What a cupin-fold protein asks of an antibody, one mutant at a time

The target is a Cupin 2 conserved barrel domain-containing protein from Anaerolineales.

Target sequence: MTQTTLYPAWQEVIQYSDAGPNPQKIIETDNFRAVIVGLNAGQKIPSHPAPASTYHFFAGTGSIIVNGERFAVQAGTTVVVPDGATRSIEAETKLAFLGAQAAQINQ

Starting antibody, heavy and light variable domains, each numbered sequentially from its first residue: VH: EVQLLESGGGLVQPGGSLRLSCAASGFTISDSYMSWVRQAPGKGLEWVSAIMPGTGSTYYADSVKGRFTISRDNSKNTLYLQMNSLRAEDTAVYYCVKDPYYDPFDGEPEEASWGRGTTVTVSS VL: QSVLTQPPSVSEAPGQRVTIACSGSSSNIENNDVSWYQQLPGKAPTLLIYYDDERGSGVSDRFSGSKSGTSASLAISGLQSEDEADYYCAAWGNKPGQRVFGGGTKVTVL

In silico complex, binder last:
């Protein structure tokens, strides 16, 4: 990724799969990475610790769980998750979101 | 094939220090949540410390905080545990662990892998 | 003291089914994925179950995981002498980077 890249509509990027989450990479560099993720109803991103991240939800309803605490999410919701916190995302309806996080800072 | 090989255990007096090493192969250590888990003789498993993928932020159990330091050398694909101010209750087998980890940026689940362990004995 | 509670032992005859409970809280078992490990005598632990109910690579379908509320369960069907081991549940904790384990359950085949 050495150029400005335009994604005019998340709907043109996102992919859903009956087999599970199907994330689509927007950017991956040494310092930063971002994905657009589609979840069918009932699917989830399993719980995991990770670097500080921002999640912005485009459509649907569901939950994000951070360090065992559940928060409702819907279109327009933005959640900021601190470094090291365990997070998971559960889709109630078909759910669409952007995830962005720090990568290998100072490495 | 994922492999984790611990070394650096041994007998040490209380107040002493040891550095454990864990050589990793079959994956890139900086892409994974890596941890040390210990097991005292005849006891269960106890999480000791972890290092985050990417950023390398470090976290510790209360029982070792301030005495132990987890680190990694990405050029050698090796995880370390520096153990200072050792106490008798630190006596255990220490395992290097690649925990079950889902990276939503790759969409591929990662399974746990454990090394064989290295024994630390803290005794007068 | 383990954050997750398991019975210290269970036993059953060959060919039978055993279950191992793992009790926790909303901040670990209920809202985080559960893993199960087998530790054969003198060996390092190996993964059996992750994501509550997914089998690790090469793990027999005699092993199954389930979860309801703040409790998770490992079931072993068709019990064999090779299943004699210690079994540990694990979950992510509520502190950054934290992993929590059950106290372990020894399975004995009668």
């Amino acid at each position: 990724m050495t150029q400005t890249t335009l994604y005019p509509a998340w709907q043109e990027v996102i992919q859903y799969s009956d087999a599970g989450p199907n994330p689509q990479k927007i950017i991956e560099t040494d310092n930063f990475r971002a994905v657009i993720v589609g979840l069918n109803a009932g699917q989830k991103i399993p719980s995991h610790p990770a670097p500080a991240s921002t999640y912005h939800f485009f459509a649907g309803t569901g939950s994000i769980i951070v360090n065992g605490e559940r928060f409702a999410v819907q279109a327009g919701t933005t959640v900021v998750v601190p470094d090291g916190a365990t997070r998971s995302i559960e889709a109630e309806t078909k759910l669409a979101f952007l995830g962005a996080q720090a990568a290998q800072i100072n490495q | 094939e994922v492999q984790l090989l611990e070394s650096g255990g041994g007998l040490v007096q209380p107040g002493g220090s040891l550095r454990l090493s864990c050589a990793a192969s079959g994956f890139t250590i900086s892409d994974s949540y890596m941890s040390w888990v210990r097991q005292a003789p005849g006891k269960g498993l106890e999480w000791v410390s972890a290092i985050m993928p990417g950023t390398g932020s470090t976290y510790y159990a209360d029982s070792v905080k301030g005495r132990f330091t987890i680190s990694r050398d990405n050029s050698k694909n090796t995880l370390y545990l520096q153990m200072n101010s050792l106490r008798a209750e630190d006596t255990a087998v220490y395992y290097c662990v690649k925990d079950p980890y889902y990276d939503p940026f790759d969409g591929e689940p990662e399974e746990a892998s454990w090394g064989r362990g290295t024994t630390v004995t803290v005794s007068s | 003291q383990s954050v997750l509670t398991q019975p210290p032992s269970v036993s059953e005859a060959p060919g039978q089914r055993v279950t191992i409970a793992c009790s926790g809280s909303s901040s670990n078992i209920e809202n985080n994925d559960v893993s199960w490990y087998q530790q054969l005598p003198g060996k390092a632990p190996t993964l059996l179950i992750y994501y509550d109910d997914e089998r690790g690579s090469g793990v027999s379908d005699r092993f199954s995981g389930s979860k309801s509320g703040t409790s998770a369960s490992l079931a072993i069907s068709g019990l064999q002498s090779e299943d004699e081991a210690d079994y540990y549940c694990a979950a992510w904790g509520n502190k950054p980077g934290q992993r929590v384990f059950g106290g372990g359950t020894k399975v004995t085949v009668l």

Nothing here is measured: the structures come from a prediction model, and each effect is computed by comparing the model's interface scores for two designs.

1. What happens with light Trp92Pro in CDR-L3? Trp92 hydrogen-bonds to the backbone of the target's Ser47 and packs against Ser47, Pro49 and Thr86. Result: the replacement is predicted to diminish binding, so the incumbent stays. Pro92 keeps only Thr86, and heavy Tyr101 loses its hydrogen bond to the Pro49 backbone. Proline is smaller than tryptophan and has no side-chain hydrogen-bonding group, which probably explains much of the loss.

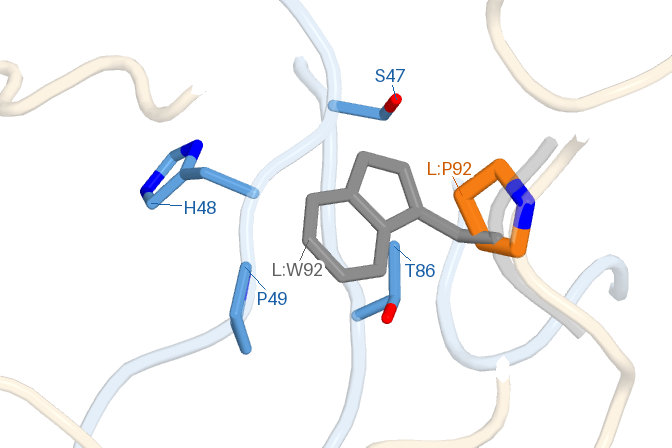
Light Trp92Pro beside the target's Ser47, His48, Pro49 and Thr86, with the old side chain gray, the new one orange and the target blue. Each close-up shows one of several predicted models, with close polar atoms joined by dashes; the description keeps to bonds found in a majority of the models.

2. How does heavy Pro104Ile in CDR-H3 compare? Pro104 packs on the target's Ile45 and His48. Result: binding is predicted to be about unchanged, and the incumbent stays. Ile104 lets go of His48 but reaches Val37 and Phe97 while holding Ile45. Elsewhere, heavy Thr55 loses its hydrogen bond to Asp83. One greasy side chain stands in for another here, so gains and losses may roughly cancel.

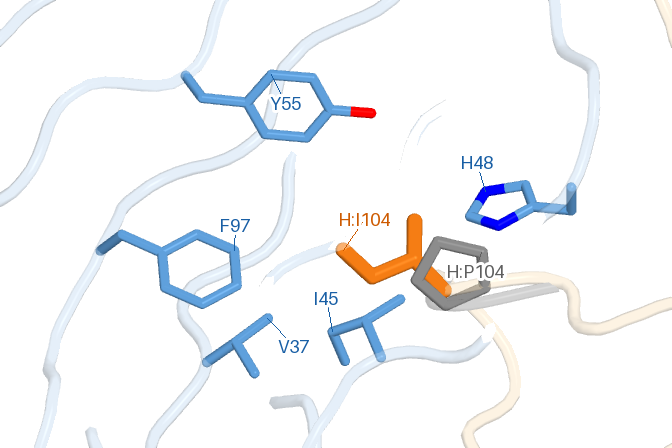
Heavy Pro104Ile near the target's Val37, Ile45, His48, Tyr55 and Phe97.

3. What do heavy Tyr33Asn, heavy Tyr102Phe and light Gly97Ala do together? Tyr33 packs on the target's Pro49, Tyr102 on Pro21, Ile45 and Pro46, and Gly97 pairs backbone to backbone with Gly84. Result: the trio is predicted to diminish binding sharply, and none of it is kept. Asn33 finds no lasting contact and Ala97 loses the backbone pairing, while Phe102 keeps its packing and adds Pro23. The damage may lie with the first two, but this mutant cannot separate them.

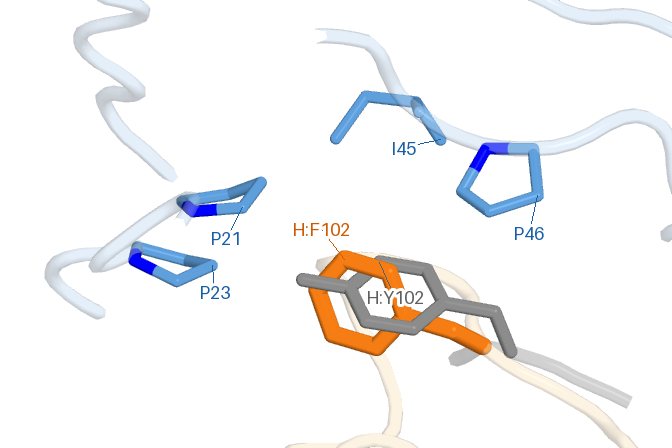
Heavy Tyr102Phe against the target's Pro21, Pro23, Ile45 and Pro46.

4. Does light Asn94Thr in CDR-L3 matter? Asn94 only grazes the target's Asn67. Result: it is predicted to boost binding, and Thr94 joins the incumbent. Thr94 makes the same glancing contact, while light Asn32 gains a hydrogen bond to Ser47. The contacts at position 94 itself do not explain the improvement.

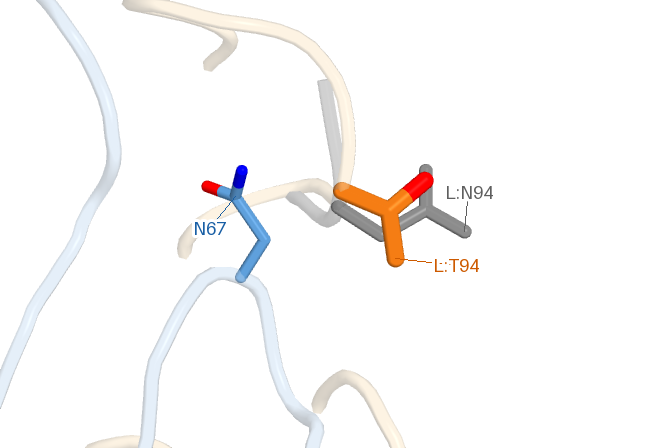
Light Asn94Thr near the target's Asn67.

5. What does a greasy side chain do at heavy position 54, in CDR-H2, through Gly54Ile? Gly54 lies lightly against the target's Ala103 and Gln104. Result: no real change in binding is predicted, and glycine stays. Ile54 packs on Arg33, but it offers that charged residue no hydrogen bond, which may be why the added contact brings no net benefit.

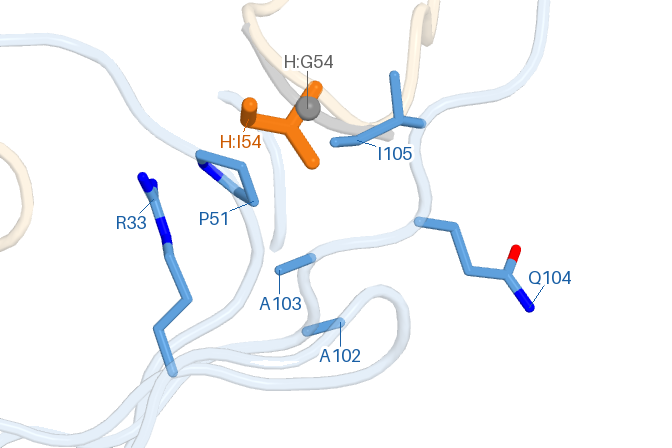
Heavy Gly54Ile among the target's Arg33, Pro51, Ala102, Ala103, Gln104 and Ile105.

6. And light Ser26Asn in CDR-L1? Ser26 makes only a slight contact with the target's Gly68. Result: binding is predicted to hold level, and the incumbent keeps serine. Asn26 touches Gly68 just as lightly, so the larger polar side chain apparently finds nothing new to hold.

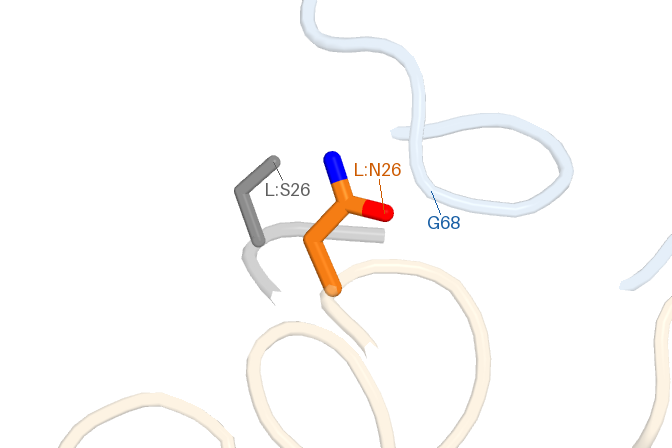
Light Ser26Asn near the target's Gly68.

7. How does light Gly97Ser fare on its own? Gly97 shares a backbone-to-backbone hydrogen bond with the target's Gly84. Result: this single replacement is predicted to diminish binding sharply, and glycine stays. Ser97 has no steady contact, and the disturbance spreads: heavy Tyr59 loses its packing on Gly84, and heavy Asp103 gives up its salt bridge with Arg33 for contacts with His48 and Gln101. A likely reason is that this spot has little room for any side chain.

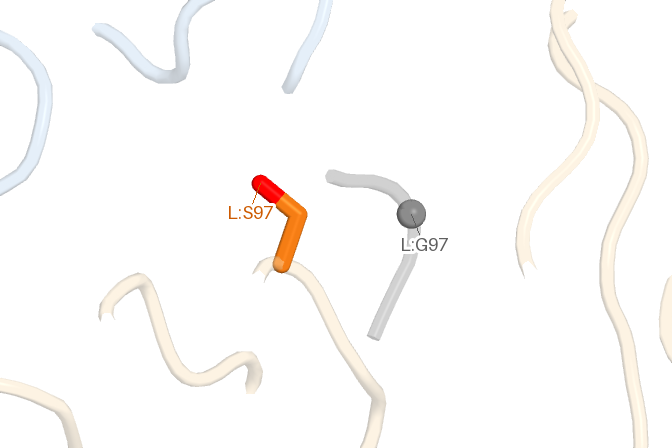
Light Gly97Ser, with the old binder laid onto the new pose and no target residue close enough to be drawn.

8. What does an aromatic residue do at heavy position 54, through Gly54Tyr? The glycine there still only skims the target's Ala103 and Gln104. Result: the replacement is predicted to boost binding, and Tyr54 enters the incumbent. It hydrogen-bonds to Arg33 and packs on Arg33, Pro51 and Ala103. Tyrosine combines a broad ring with a polar hydroxyl, a pairing isoleucine lacks, which plausibly separates the two results.

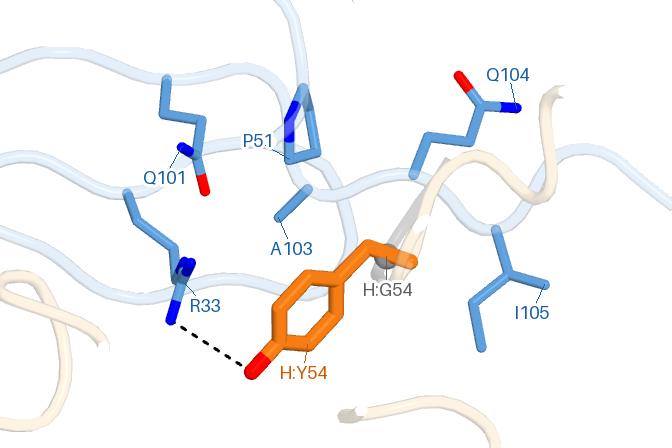
Heavy Gly54Tyr among the target's Arg33, Pro51, Gln101, Ala103, Gln104 and Ile105.

9. What if heavy Met52Leu, light Trp92Pro and light Pro96Asn arrive together? Met52 packs on the target's Pro49, Ala50 and Gly84, Trp92 holds Ser47, Pro49 and Thr86, and Pro96 packs on Gly84. Result: the combination is predicted to diminish binding, and the incumbent is unchanged. Asn96 gains hydrogen bonds to Asn67 and the Asp83 backbone, yet Leu52 drops Pro49 and Ala50, and Pro92 again keeps only Thr86. Losing the tryptophan is a likely contributor, since that replacement also costs binding alone.

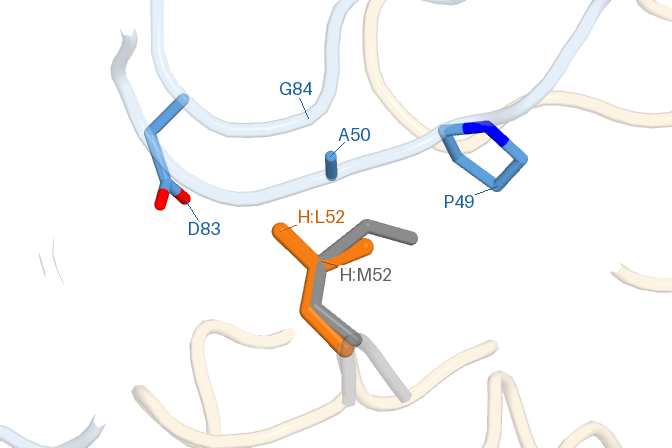
Heavy Met52Leu near the target's Pro49, Ala50, Asp83 and Gly84.

10. How do heavy Tyr54His, heavy Phe105Arg and light Asn31Met behave as a set? Tyr54 holds the target's Arg33, Pro51 and Ala103. Phe105 packs on Arg33, Ala34, Val35, Gly99, Ala100 and Gln101. Asn31 packs on Ile65 and Gly68 and hydrogen-bonds to Arg70 and the Gly68 backbone. Result: binding is predicted to fall steeply, and all three are dropped. His54 keeps Arg33 but not Pro51, Met31 keeps its packing but no hydrogen bonds, and Arg105 retains only Arg33. Placing like charges together there probably hurts, though the shares cannot be divided.

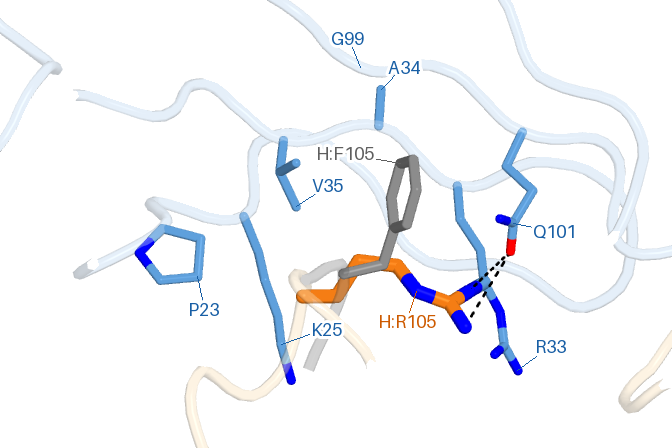
Heavy Phe105Arg near the target's Pro23, Lys25, Arg33, Ala34, Val35, Gly99 and Gln101.

11. What follows from heavy Met52Leu, heavy Thr55Ser and light Asn28Glu? Met52 packs on the target's Pro49, Ala50 and Gly84, Thr55 packs on Pro51 and hydrogen-bonds to Asp83, and Asn28 has no steady contact. Result: the trio is predicted to boost binding, and all three replacements are carried forward. Leu52 keeps Pro49 and Ala50; Ser55 loses Asp83 but adds Ala103; Glu28 still touches nothing steadily. Heavy Tyr54 now packs on Phe32 and hydrogen-bonds to the backbones of Thr29 and Phe32. That resettling may be the benefit, but no single replacement can claim it.

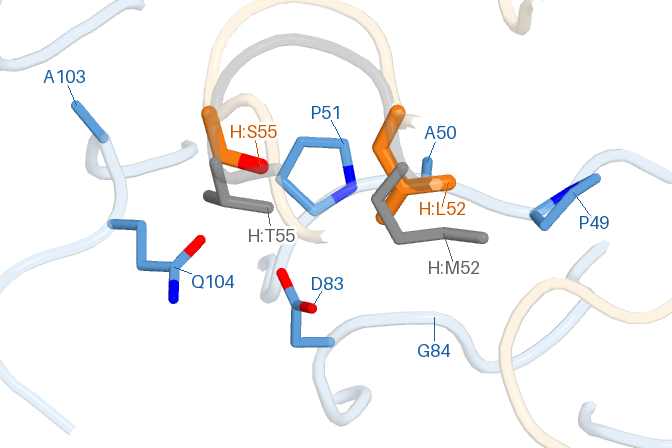
Heavy Met52Leu and Thr55Ser near the target's Pro49, Ala50, Pro51, Asp83, Gly84, Ala103 and Gln104.

12. Is the large ring at heavy position 101 needed, as tested by Tyr101Thr? Tyr101 packs on the target's His48 and Pro49 and hydrogen-bonds to the Pro49 backbone. Result: predicted binding barely moves, and the incumbent keeps tyrosine. Thr101 holds only His48, and heavy Asp103 loses its salt bridge with Arg33. In exchange, the backbone of heavy Tyr102 hydrogen-bonds to His48 and heavy Pro104 reaches Pro23. These shifts may compensate for the smaller side chain.

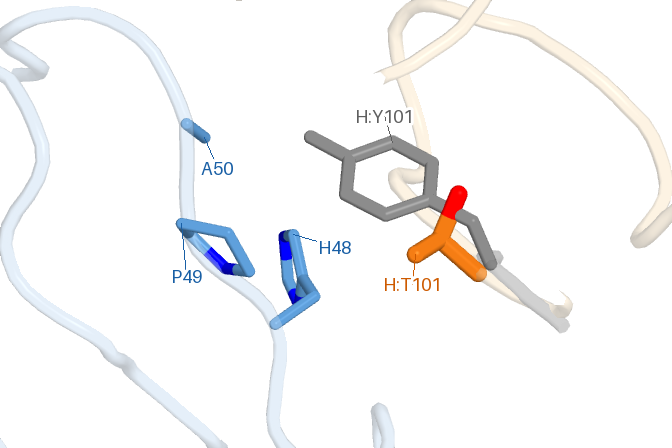
Heavy Tyr101Thr near the target's His48, Pro49 and Ala50.

13. What is the hydroxyl of heavy Tyr59 worth, as tested by Tyr59Phe? Tyr59 hydrogen-bonds to the target's Asp83, both side chain and backbone, and packs on Gly84. Result: the model expects essentially equal binding, and tyrosine remains. Phe59 loses the hydrogen bonds but packs on Asp83 and Gly84. The ring seems to supply most of what counts here.

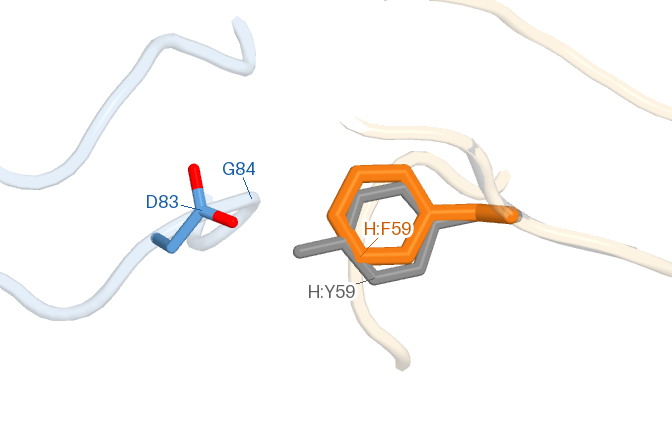
Heavy Tyr59Phe beside the target's Asp83 and Gly84.

14. What do heavy Gly56Leu, heavy Ser57Val and light Ser27Gly do? Ser57 hydrogen-bonds to the target's Asp83 and Gln104, Gly56 brushes Gln104, and Ser27 brushes Asn67 and Gly68. Result: together they are predicted to diminish binding, and the incumbent stands. Leu56 gains a backbone-to-backbone hydrogen bond with Gln104, but Val57 makes only faint contact, and heavy Tyr54 loses Thr29 and Phe32. Valine's side chain cannot hydrogen-bond, a plausible part of the cost.

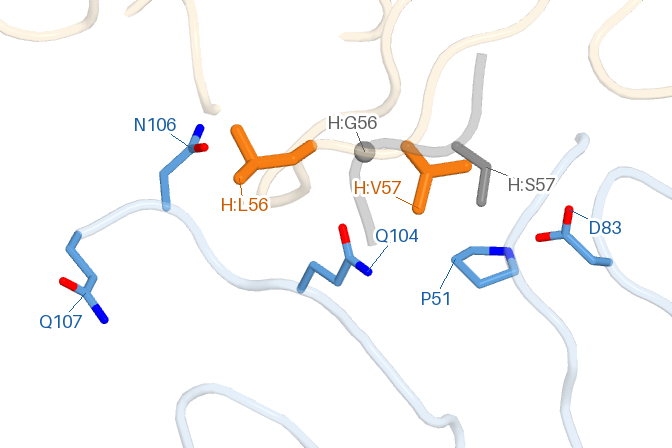
Heavy Gly56Leu and Ser57Val near the target's Pro51, Asp83, Gln104, Asn106 and Gln107.

15. What about heavy Tyr101Trp, heavy Tyr102Asp and light Pro96Thr? Tyr101 holds the target's His48 and Pro49, Tyr102 packs on Pro21, Ile45 and Pro46, and Pro96 packs on Gly84. Result: this mutant is predicted to diminish binding, and nothing is kept. Trp101 spreads over Pro49, Ala50, Pro51 and Gly84, and Thr96 adds a hydrogen bond to Asn67. Asp102, however, abandons its predecessor's packing. A charge suits that greasy patch poorly, which may outweigh the gains.

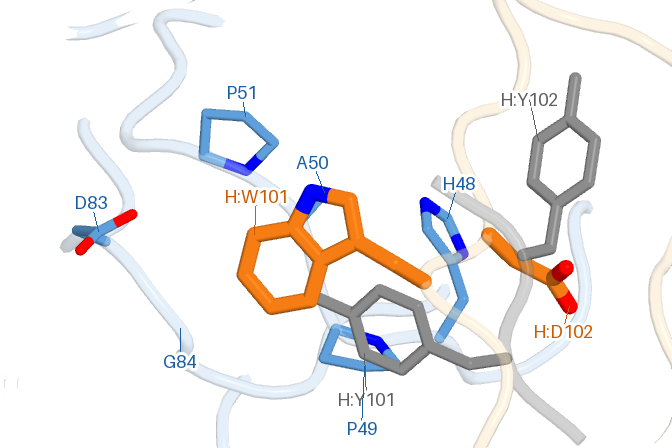
Heavy Tyr101Trp and Tyr102Asp near the target's His48, Pro49, Ala50, Pro51, Asp83 and Gly84, with the old binder laid onto the new pose.

16. Does heavy Ser57Thr, which retains a hydroxyl, behave like serine? Ser57 hydrogen-bonds to the target's Asp83 and Gln104. Result: it is predicted to diminish binding, and serine stays. Thr57 only skims Asp83 and Ala103, with both hydrogen bonds gone. Because the hydroxyl is still present, the extra bulk is the likelier problem.

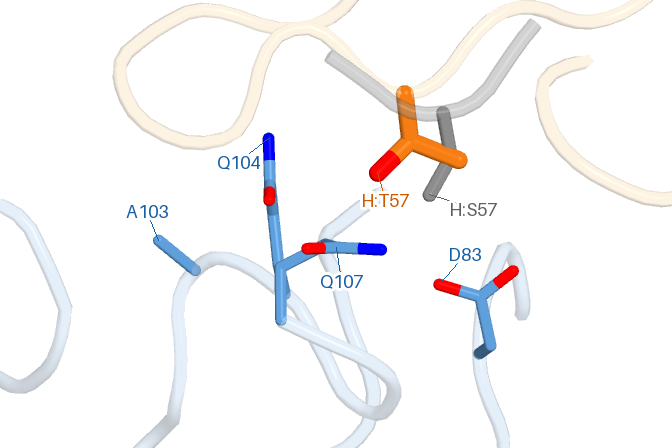
Heavy Ser57Thr near the target's Asp83, Ala103, Gln104 and Gln107.

The overall best is the mutant from paragraph 11, which carries heavy Met52Leu, Gly54Tyr and Thr55Ser with light Asn28Glu and Asn94Thr. It is predicted to bind far better than the starting antibody.

Final antibody: VH: EVQLLESGGGLVQPGGSLRLSCAASGFTISDSYMSWVRQAPGKGLEWVSAILPYSGSTYYADSVKGRFTISRDNSKNTLYLQMNSLRAEDTAVYYCVKDPYYDPFDGEPEEASWGRGTTVTVSS VL: QSVLTQPPSVSEAPGQRVTIACSGSSSEIENNDVSWYQQLPGKAPTLLIYYDDERGSGVSDRFSGSKSGTSASLAISGLQSEDEADYYCAAWGTKPGQRVFGGGTKVTVL

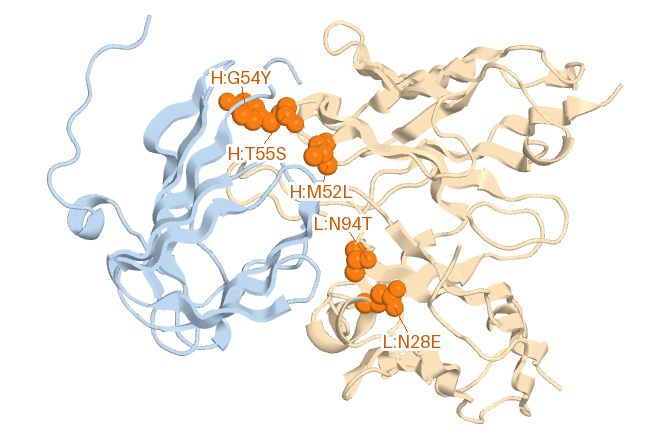
The whole final complex, with the target pale blue, the binder pale orange and the side chains that differ from the start shown as orange spheres.

What this target wants from a binder

The predictions favor a tyrosine at heavy 54, where a ring and a hydroxyl together serve the stretch around the target's Arg33; isoleucine adds nothing there. They favor a small serine at heavy 57, facing Asp83 and Gln104, since even threonine costs binding. At light 92 they favor tryptophan over proline, against Ser47, Pro49 and Thr86. Light 97 is best left as glycine beside Gly84: serine alone is very costly, and alanine appears in a mutant that fails badly.

Other lessons are less certain because the replacements came in groups. Greasy or aromatic side chains look right at heavy 102, against Pro21, Ile45 and Pro46, and at heavy 105, beside Arg33 and Val35. Aspartate at the first and arginine at the second both appear in losing mutants, so charge at 102 and positive charge near Arg33 are sensible things to avoid. Heavy 59, 101 and 104 tolerate the single changes tried, which leaves them freer for redesign.